Client: The target is a RelE/StbE replicon stabilization toxin from Euryarchaeota, and the site mixes greasy strand residues with lysines and acidic side chains. How does a nanobody cover the one kind while accommodating the other?
Target: MSYEVYMLPKAKKKLDKFPDSHRIKQKLEELENFPNVRNVVRISENIYRMRIGDYRALFKVYEETSVIVVVNVDVRGRIYKGL
Starting nanobody: QVQLQESGGGLVQAGGSLRLSCAASGTDLNRNLVGWYRQAPGKERELVASIFLIDLIEYADSVKGRFTISRDNAKNTVYLQMNSLKPEDTAVYYCAVQTLPGVGSDDDTEYWGQGTQVTVSS

This is the structural model for those sequences.
């Protein structure tokens, strides 16, 4: 069963402002196939990071409900601010 | 269609407690981002607390450690437990429900309750 992938409103607003937003969205949609996705590392219990070129995306995985929520997207080096 | 009813506001002495409730019909709060917001006279509406699923919870810095957001899925209701109340917590408190956008979708819908007054006297 595939995952439903959502974004926090703050993360979506930030993503929409990046010039590469279209390409980033295409990569984030691959998370529907989690855990069978490339460029993903586990950060902690249910938090993961995906590399998308010069960008990073942080997301949480909720296995019981098959939901992924992207909580932040930013350039490398800025992704953990506000955590 | 979607209706949100806040309750539990009132007048309370500083240091006291109140519990706000947001009961919903026409939507399932369990699968939506539910937030409590407040607006004091002459100020902008600000986020107080929000909850999505079981552990995506956020609090404003000014209420951390004093307020607790929770939900009861059987009652389709979200609560805000407000402890150690201060006069500066005086505001109209609103419940809001927002569908989270999908990655490729611009579809996000937002519903608001009518608000409940909280007044904290010194």
């Amino acid at each position: 069963m595939s995952y439903e992938v959502y974004m926090l409103p703050k993360a979506k607003k930030k993503l929409d402002k990046f010039p590469d937003s279209h390409r980033i969205k295409q990569k984030l949609e691959e998370l529907e196939n989690f855990p069978n996705v490339r460029n993903v590392v586990r950060i902690s219990e249910n938090i993961y990071r995906m590399r998308i070129g010069d960008y990073r995306a942080l997301f949480k995985v909720y296995e019981e409900t098959s939901v992924i929520v992207v909580v932040n997207v930013d350039v490398r080096g800025r992704i953990y601010k506000g955590l | 269609q979607v209706q949100l009813q806040e309750s539990g506001g009132g007048l309370v002495q500083a240091g006291g407690s109140l519990r706000l409730s947001c009961a919903a019909s026409g939507t399932d709060l369990n699968r939506n981002l539910v937030g409590w917001y407040r607006q004091a006279p002459g100020k902008e509406r600000e986020l107080v607390a929000s909850i999505f699923l079981i552990d995506l919870i956020e609090y404003a810095d000014s209420v951390k450690g004093r307020f607790t957001i929770s939900r009861d899925n059987a009652k389709n209701t979200v609560y805000l437990q407000m402890n150690s109340l201060k006069p500066e917590d005086t505001a109209v408190y609103y419940c809001a429900v927002q569908t989270l956008p999908g990655v490729g979708s611009d579809d996000d819908t937002e519903y608001w309750g009518q608000g409940t007054q909280v007044t904290v006297s010194s």

Consultant: The starting design lays CDR2 against the target's strands, around Y62 and V69, while CDR3 runs past M7 toward the helical residues K12, K25 and E29. Numbering is sequential along each chain, with no antibody scheme. All structures and binding effects here are computed, and no design has been made or measured. Each step edits the nanobody and is compared with the template, the best design so far.

Client: What does P101E do in CDR3?

Consultant: Predicted affinity decreases. The proline lies against target K12 and makes a backbone hydrogen bond with M7. The variant cannot be placed reliably, but losing the ring may loosen the loop that presents this bond.

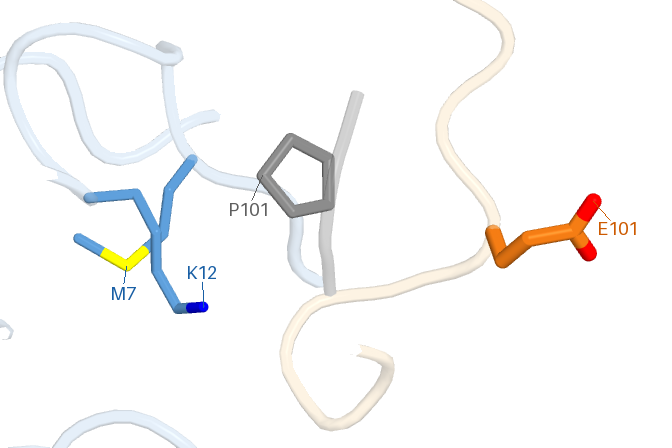
P101E laid onto the template's pose near target M7 and K12, with the old side chain gray, the new one orange and target residues blue. These views use one predicted model apiece and draw its polar contacts as dashes; the text counts only contacts that most of the models share.

Client: And G102Y with D106W, in the same loop?

Consultant: The prediction is about level, so the template stays. G102 only grazes the target, while D106 forms a salt bridge with target K12. Where the two aromatics would sit is uncertain.

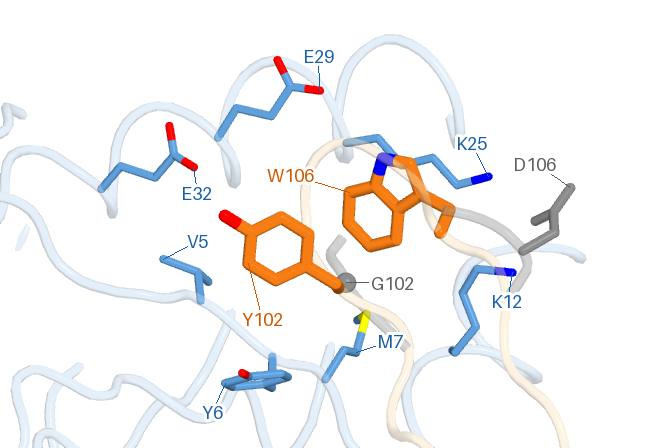
G102Y and D106W near target Y6, M7, K12 and K25.

Client: What about D106Q alone?

Consultant: Predicted binding hardly changes, and the edit is not kept. Glutamine gives up the bridge to target K12 but also removes a negative charge near target D16. The two effects may cancel.

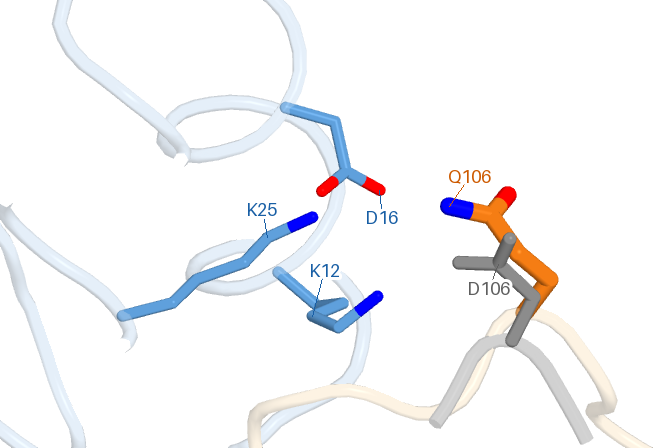
D106Q with target K12, D16 and K25.

Client: How do L53M and L56V fare in CDR2?

Consultant: They come out roughly even in the prediction and are set aside. L53 rests on target Y62 and V67, and L56 on K60 and V69. Both replacements remain hydrophobic, though their placement is unresolved.

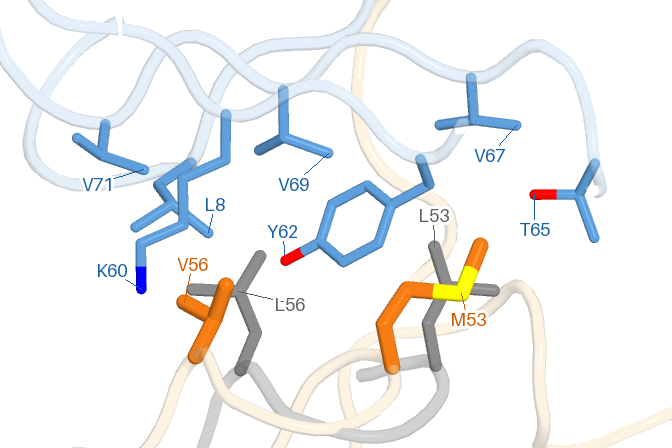
L53M and L56V near target K60, Y62, V67 and V69.

Client: And R31G with L33P in CDR1?

Consultant: That variant is predicted to bind worse. In the template, R31 pairs with target E4 and L33 touches P9. The variant has no dependable model; lost contacts or an altered loop shape could be responsible.

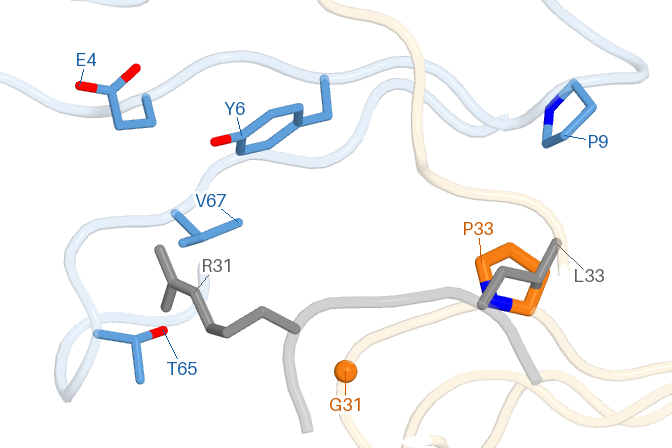
R31G and L33P near target E4, Y6 and P9.

Client: What happens with F52R and L56K?

Consultant: They come out behind in the prediction. Both original residues cover target V69. The new arrangement is uncertain, but positive charges plausibly suit a greasy patch beside target K60 poorly.

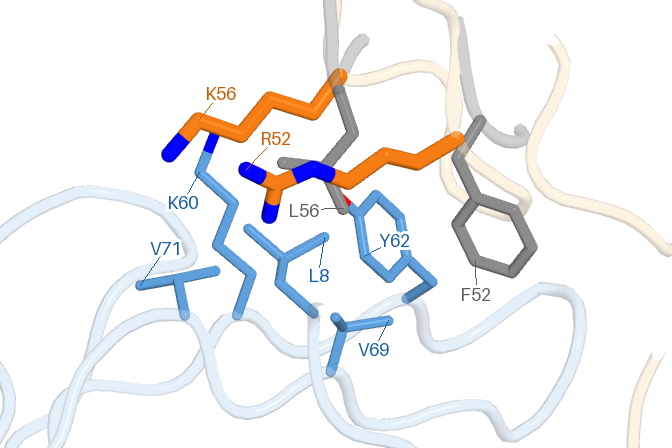
F52R and L56K laid onto the template's pose near target K60, Y62 and V69.

Client: How about G104Q with S105Y in CDR3?

Consultant: Predicted affinity increases, making this the template. Where glycine merely brushes target E29, glutamine lies along K25 and E29 and hydrogen-bonds to E29. Y105 keeps the backbone bond to target K12, and the backbones of binder G102 and V103 now bond to it too. Added reach and a better seated loop may both contribute.

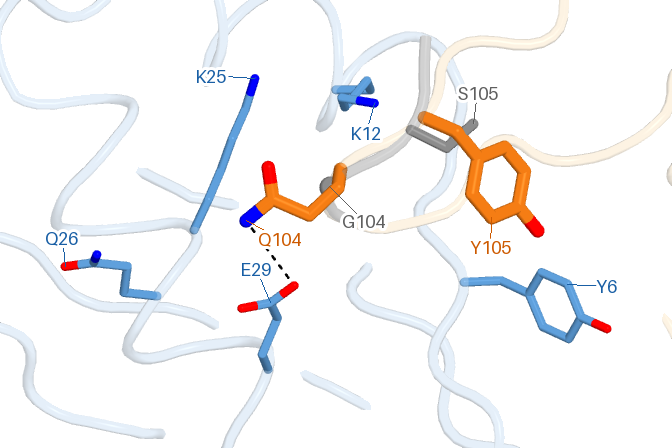
G104Q and S105Y with target K12, K25 and E29.

Client: And L100I with Q104T?

Consultant: The pair is predicted to bind more weakly. Isoleucine meets target Y6 and P9 as leucine does, but threonine loses the K25 contact and the hydrogen bond to E29. Its short reach is a likely cause, although neither edit is isolated.

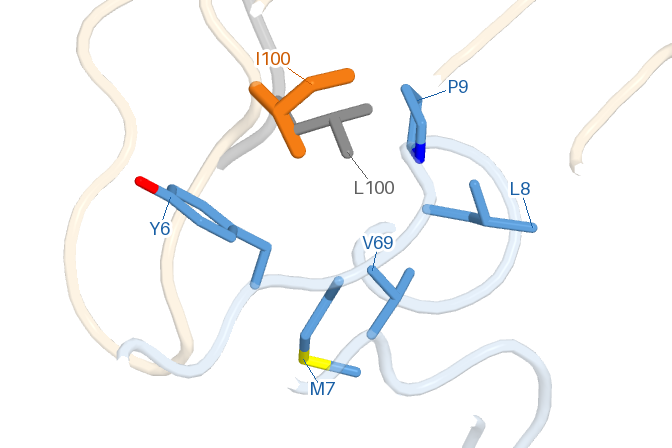
L100I with target Y6, P9 and V69.

Client: What of L53M paired with D107S?

Consultant: This comes out ahead in the prediction and becomes the template. The contacts do not explain why: methionine keeps target Y62 but loses V67, binder V103 loses its bond to K12, and neither residue at 107 consistently touches the target. L53M has a different partner edit this time, so the credit cannot be assigned.

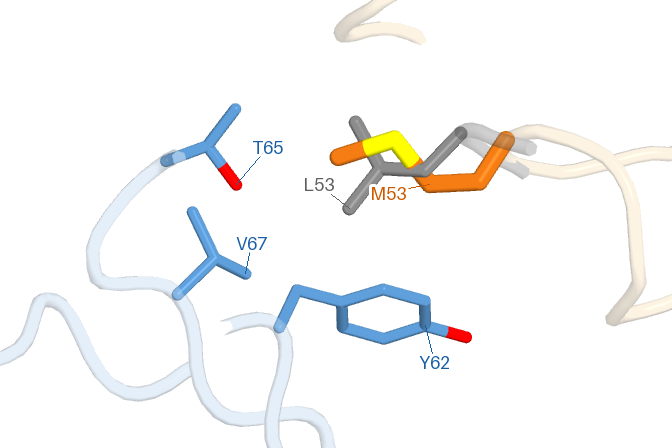
L53M with target Y62, T65 and V67.

Client: What do F52M and D55N do?

Consultant: Predicted affinity decreases. In this template, D55 forms a salt bridge with target K60 and a hydrogen bond with Y62. Neutral asparagine still touches Y62 but makes neither bond. M52 retains target V69, while binder L100 loses it. The missing charge may matter, but so may the missing ring.

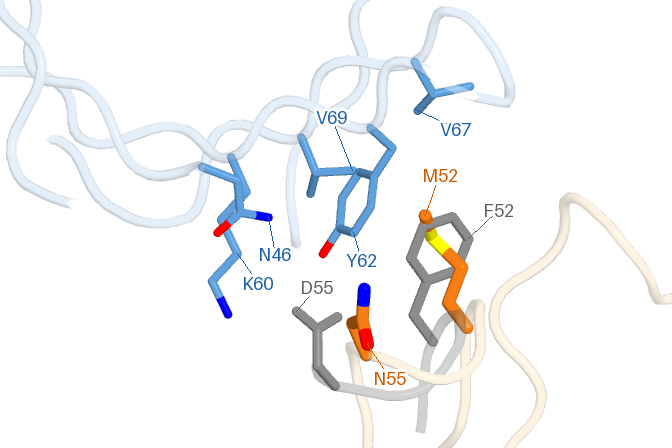
F52M and D55N with target K60, Y62 and V69.

Client: And D55Y with P101D?

Consultant: The variant falls far behind in the prediction, with no trustworthy placement. It removes both the carboxylate that holds target K60 and Y62 and the proline that lies against M7, P9 and K12, so two separate parts of the interface may suffer.

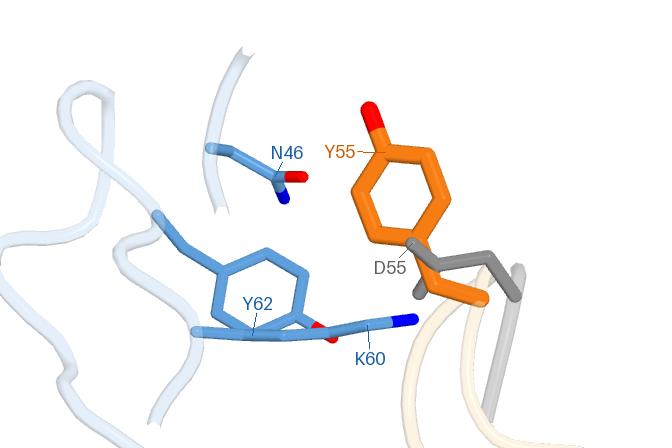
D55Y laid onto the template's pose near target N46, K60 and Y62.

Client: What about L100D by itself?

Consultant: It is predicted to bind much worse. The leucine sits among target Y6, P9 and V69. The variant's geometry is unclear, but a carboxylate there would probably shed water without finding a compensating charge.

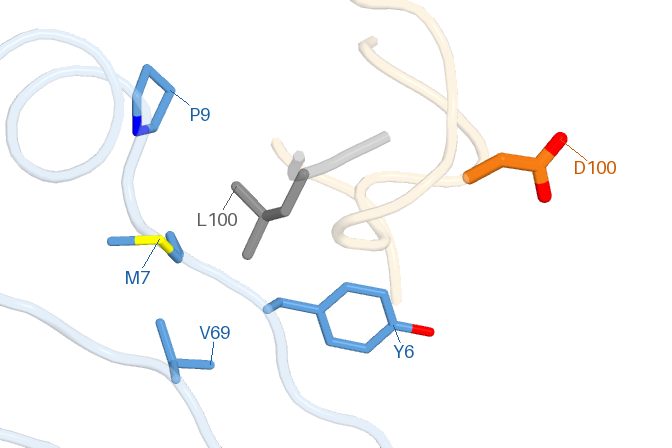
L100D laid onto the template's pose near target Y6, M7, P9 and V69.

Client: And L100P with Q104Y?

Consultant: This design is predicted to bind more tightly and takes over as template. Proline keeps only target Y6, which binder F52 now also touches. Tyrosine preserves the K25 and E29 contacts, including the hydrogen bond. Binder G102 loses its bond to K12, and V103 loses V5 and E29. A stiffer loop or the broad aromatic face might outweigh those losses.

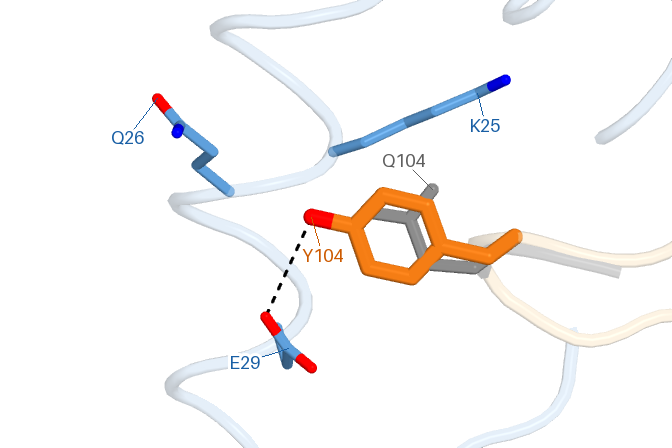
Q104Y with target K25, Q26 and E29.

Client: What does Y59G do in CDR2?

Consultant: Predicted affinity is essentially unchanged, and the template stays. Tyrosine and glycine alike only skim target K10, suggesting this side chain adds little at the interface. Binder R31 picks up a contact with V67.

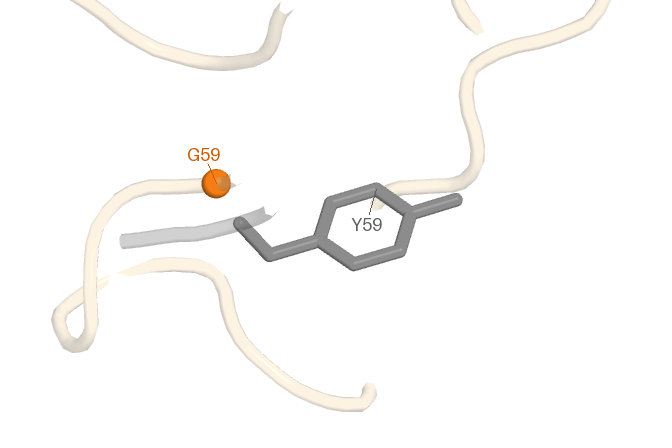
Y59G, with no target residue close enough to draw.

Client: How do L56F and D106L fare?

Consultant: They are predicted to bind worse. Phenylalanine touches the same target residues as leucine: L8, K60, Y62, V69 and V71. L106 leans on K12 without a salt bridge, and binder F52 and V103 gain contacts. Since D106Q loses that bridge at little predicted cost, crowding at 56 or an exposed leucine at 106 may be the trouble.

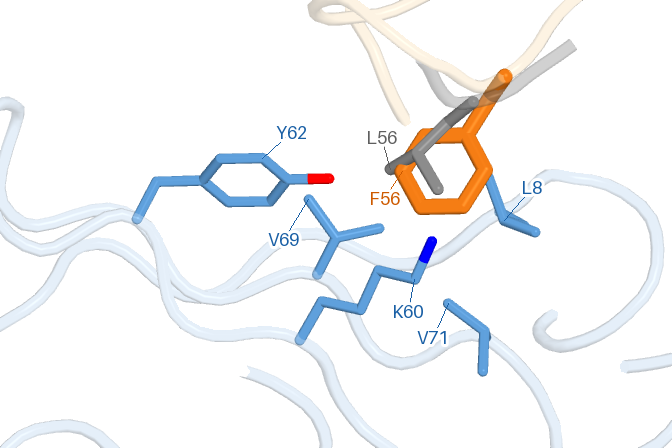
L56F with target L8, K60, Y62, V69 and V71.

Client: And L33P with D55G?

Consultant: Predicted affinity decreases sharply. L33 normally meets target P9, and glycine cannot supply the side-chain bonds from D55 to K60 and Y62. With no reliable structure for the variant, the blame cannot be divided.

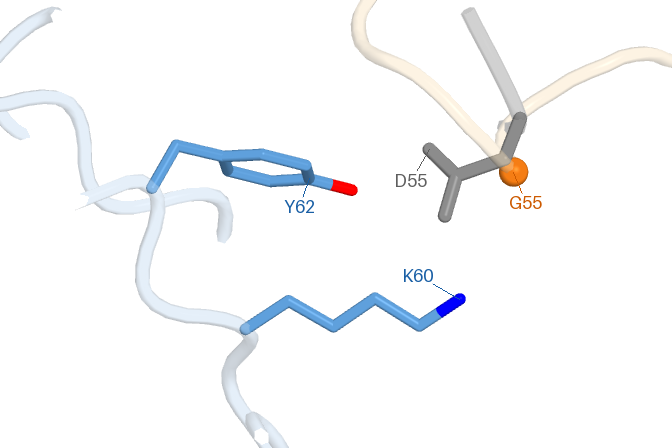
D55G near target K60 and Y62.

Client: What about T99N in CDR3?

Consultant: It is predicted to bind better and is carried forward. Neither residue makes lasting contact with the target, so the interface offers no explanation. An effect on loop shape is possible.

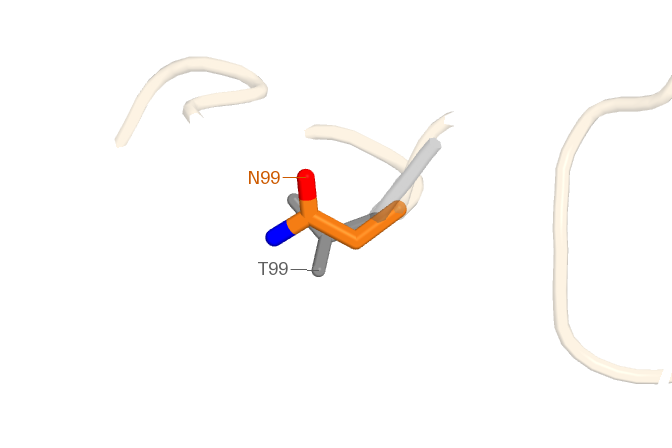
T99N, with no target residue near enough to show.

Client: And R31Q with M53R?

Consultant: These come out far behind in the prediction. Position 31 touches the target only lightly before and after. M53 now covers target Y62, V67 and V69, whereas arginine leaves the valines and hydrogen-bonds to T65. The nanobody shifts, gaining contacts around target L8 and P9 but losing the bridge from binder E58 to K10 and the backbone bond from P101 to M7. A charge on the greasy patch may drive that shift.

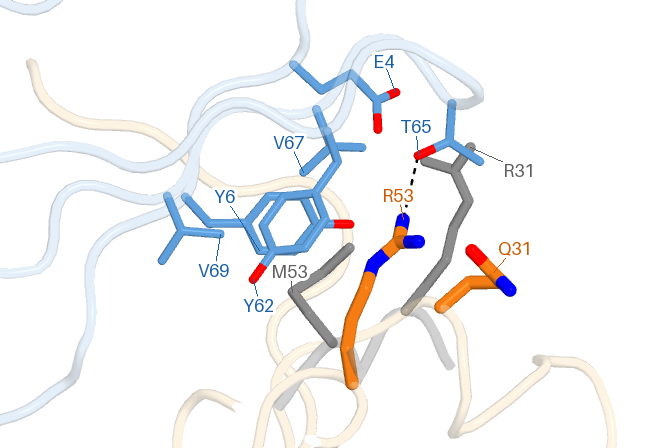
R31Q and M53R with target E4, Y62, T65, V67 and V69.

Client: What does F52I do?

Consultant: It is predicted to bind much more weakly. Isoleucine still touches target Y6 and V69, but binder M53 loses V69, and the salt bridges from E58 to K10 and D106 to K12 disappear. The flat ring may set the seating of the wider interface in a way a branched chain cannot.

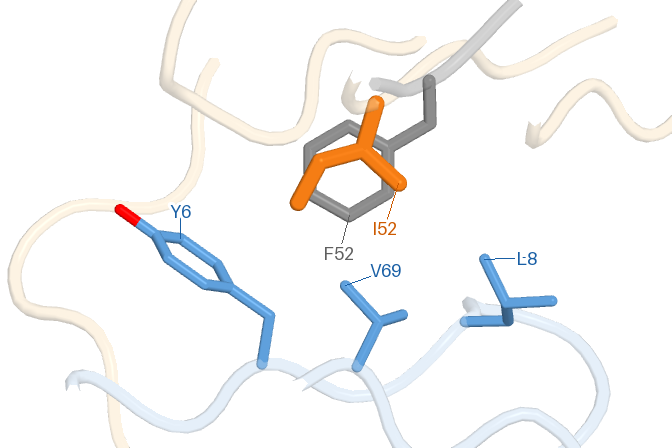
F52I with target Y6, L8 and V69.

Client: Which design is best overall?

Consultant: The template reached with T99N, which also carries L53M, L100P, G104Y, S105Y and D107S. It is predicted to bind far better than the start, and its interface is modelled with confidence.
Final nanobody: QVQLQESGGGLVQAGGSLRLSCAASGTDLNRNLVGWYRQAPGKERELVASIFMIDLIEYADSVKGRFTISRDNAKNTVYLQMNSLKPEDTAVYYCAVQNPPGVYYDSDTEYWGQGTQVTVSS

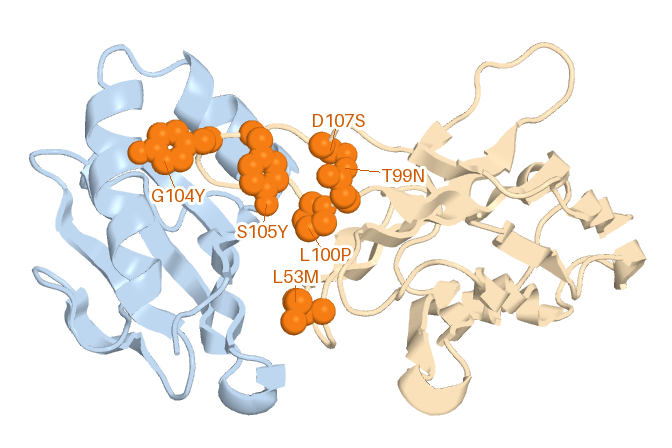
The final complex, with the target pale blue, the binder pale orange and side chains that differ from the start as orange spheres.

Client: So what does this target want from a binder?

Consultant: The predictions favor a nonpolar cover over target Y6, L8, V67 and V69: phenylalanine at binder 52, methionine or leucine at 53, leucine at 56, and proline or leucine at 100. Around it, they favor keeping L33 against target P9 and acids facing the lysines, with D55 at K60 and Y62 and E58 at K10. The evidence for D55 and L33 comes from paired edits, and E58 is never varied.

In CDR3, they favor P101 with its backbone bond to target M7, V103 against K25 and L28, and a long hydrogen-bonding side chain, glutamine or tyrosine, at 104 to reach K25 and E29. Binder positions 59 and 106 look more forgiving. What to avoid, on these predictions, is charge in the nonpolar cover, an acid at 101, and the assumption that any greasy side chain can replace the ring at 52.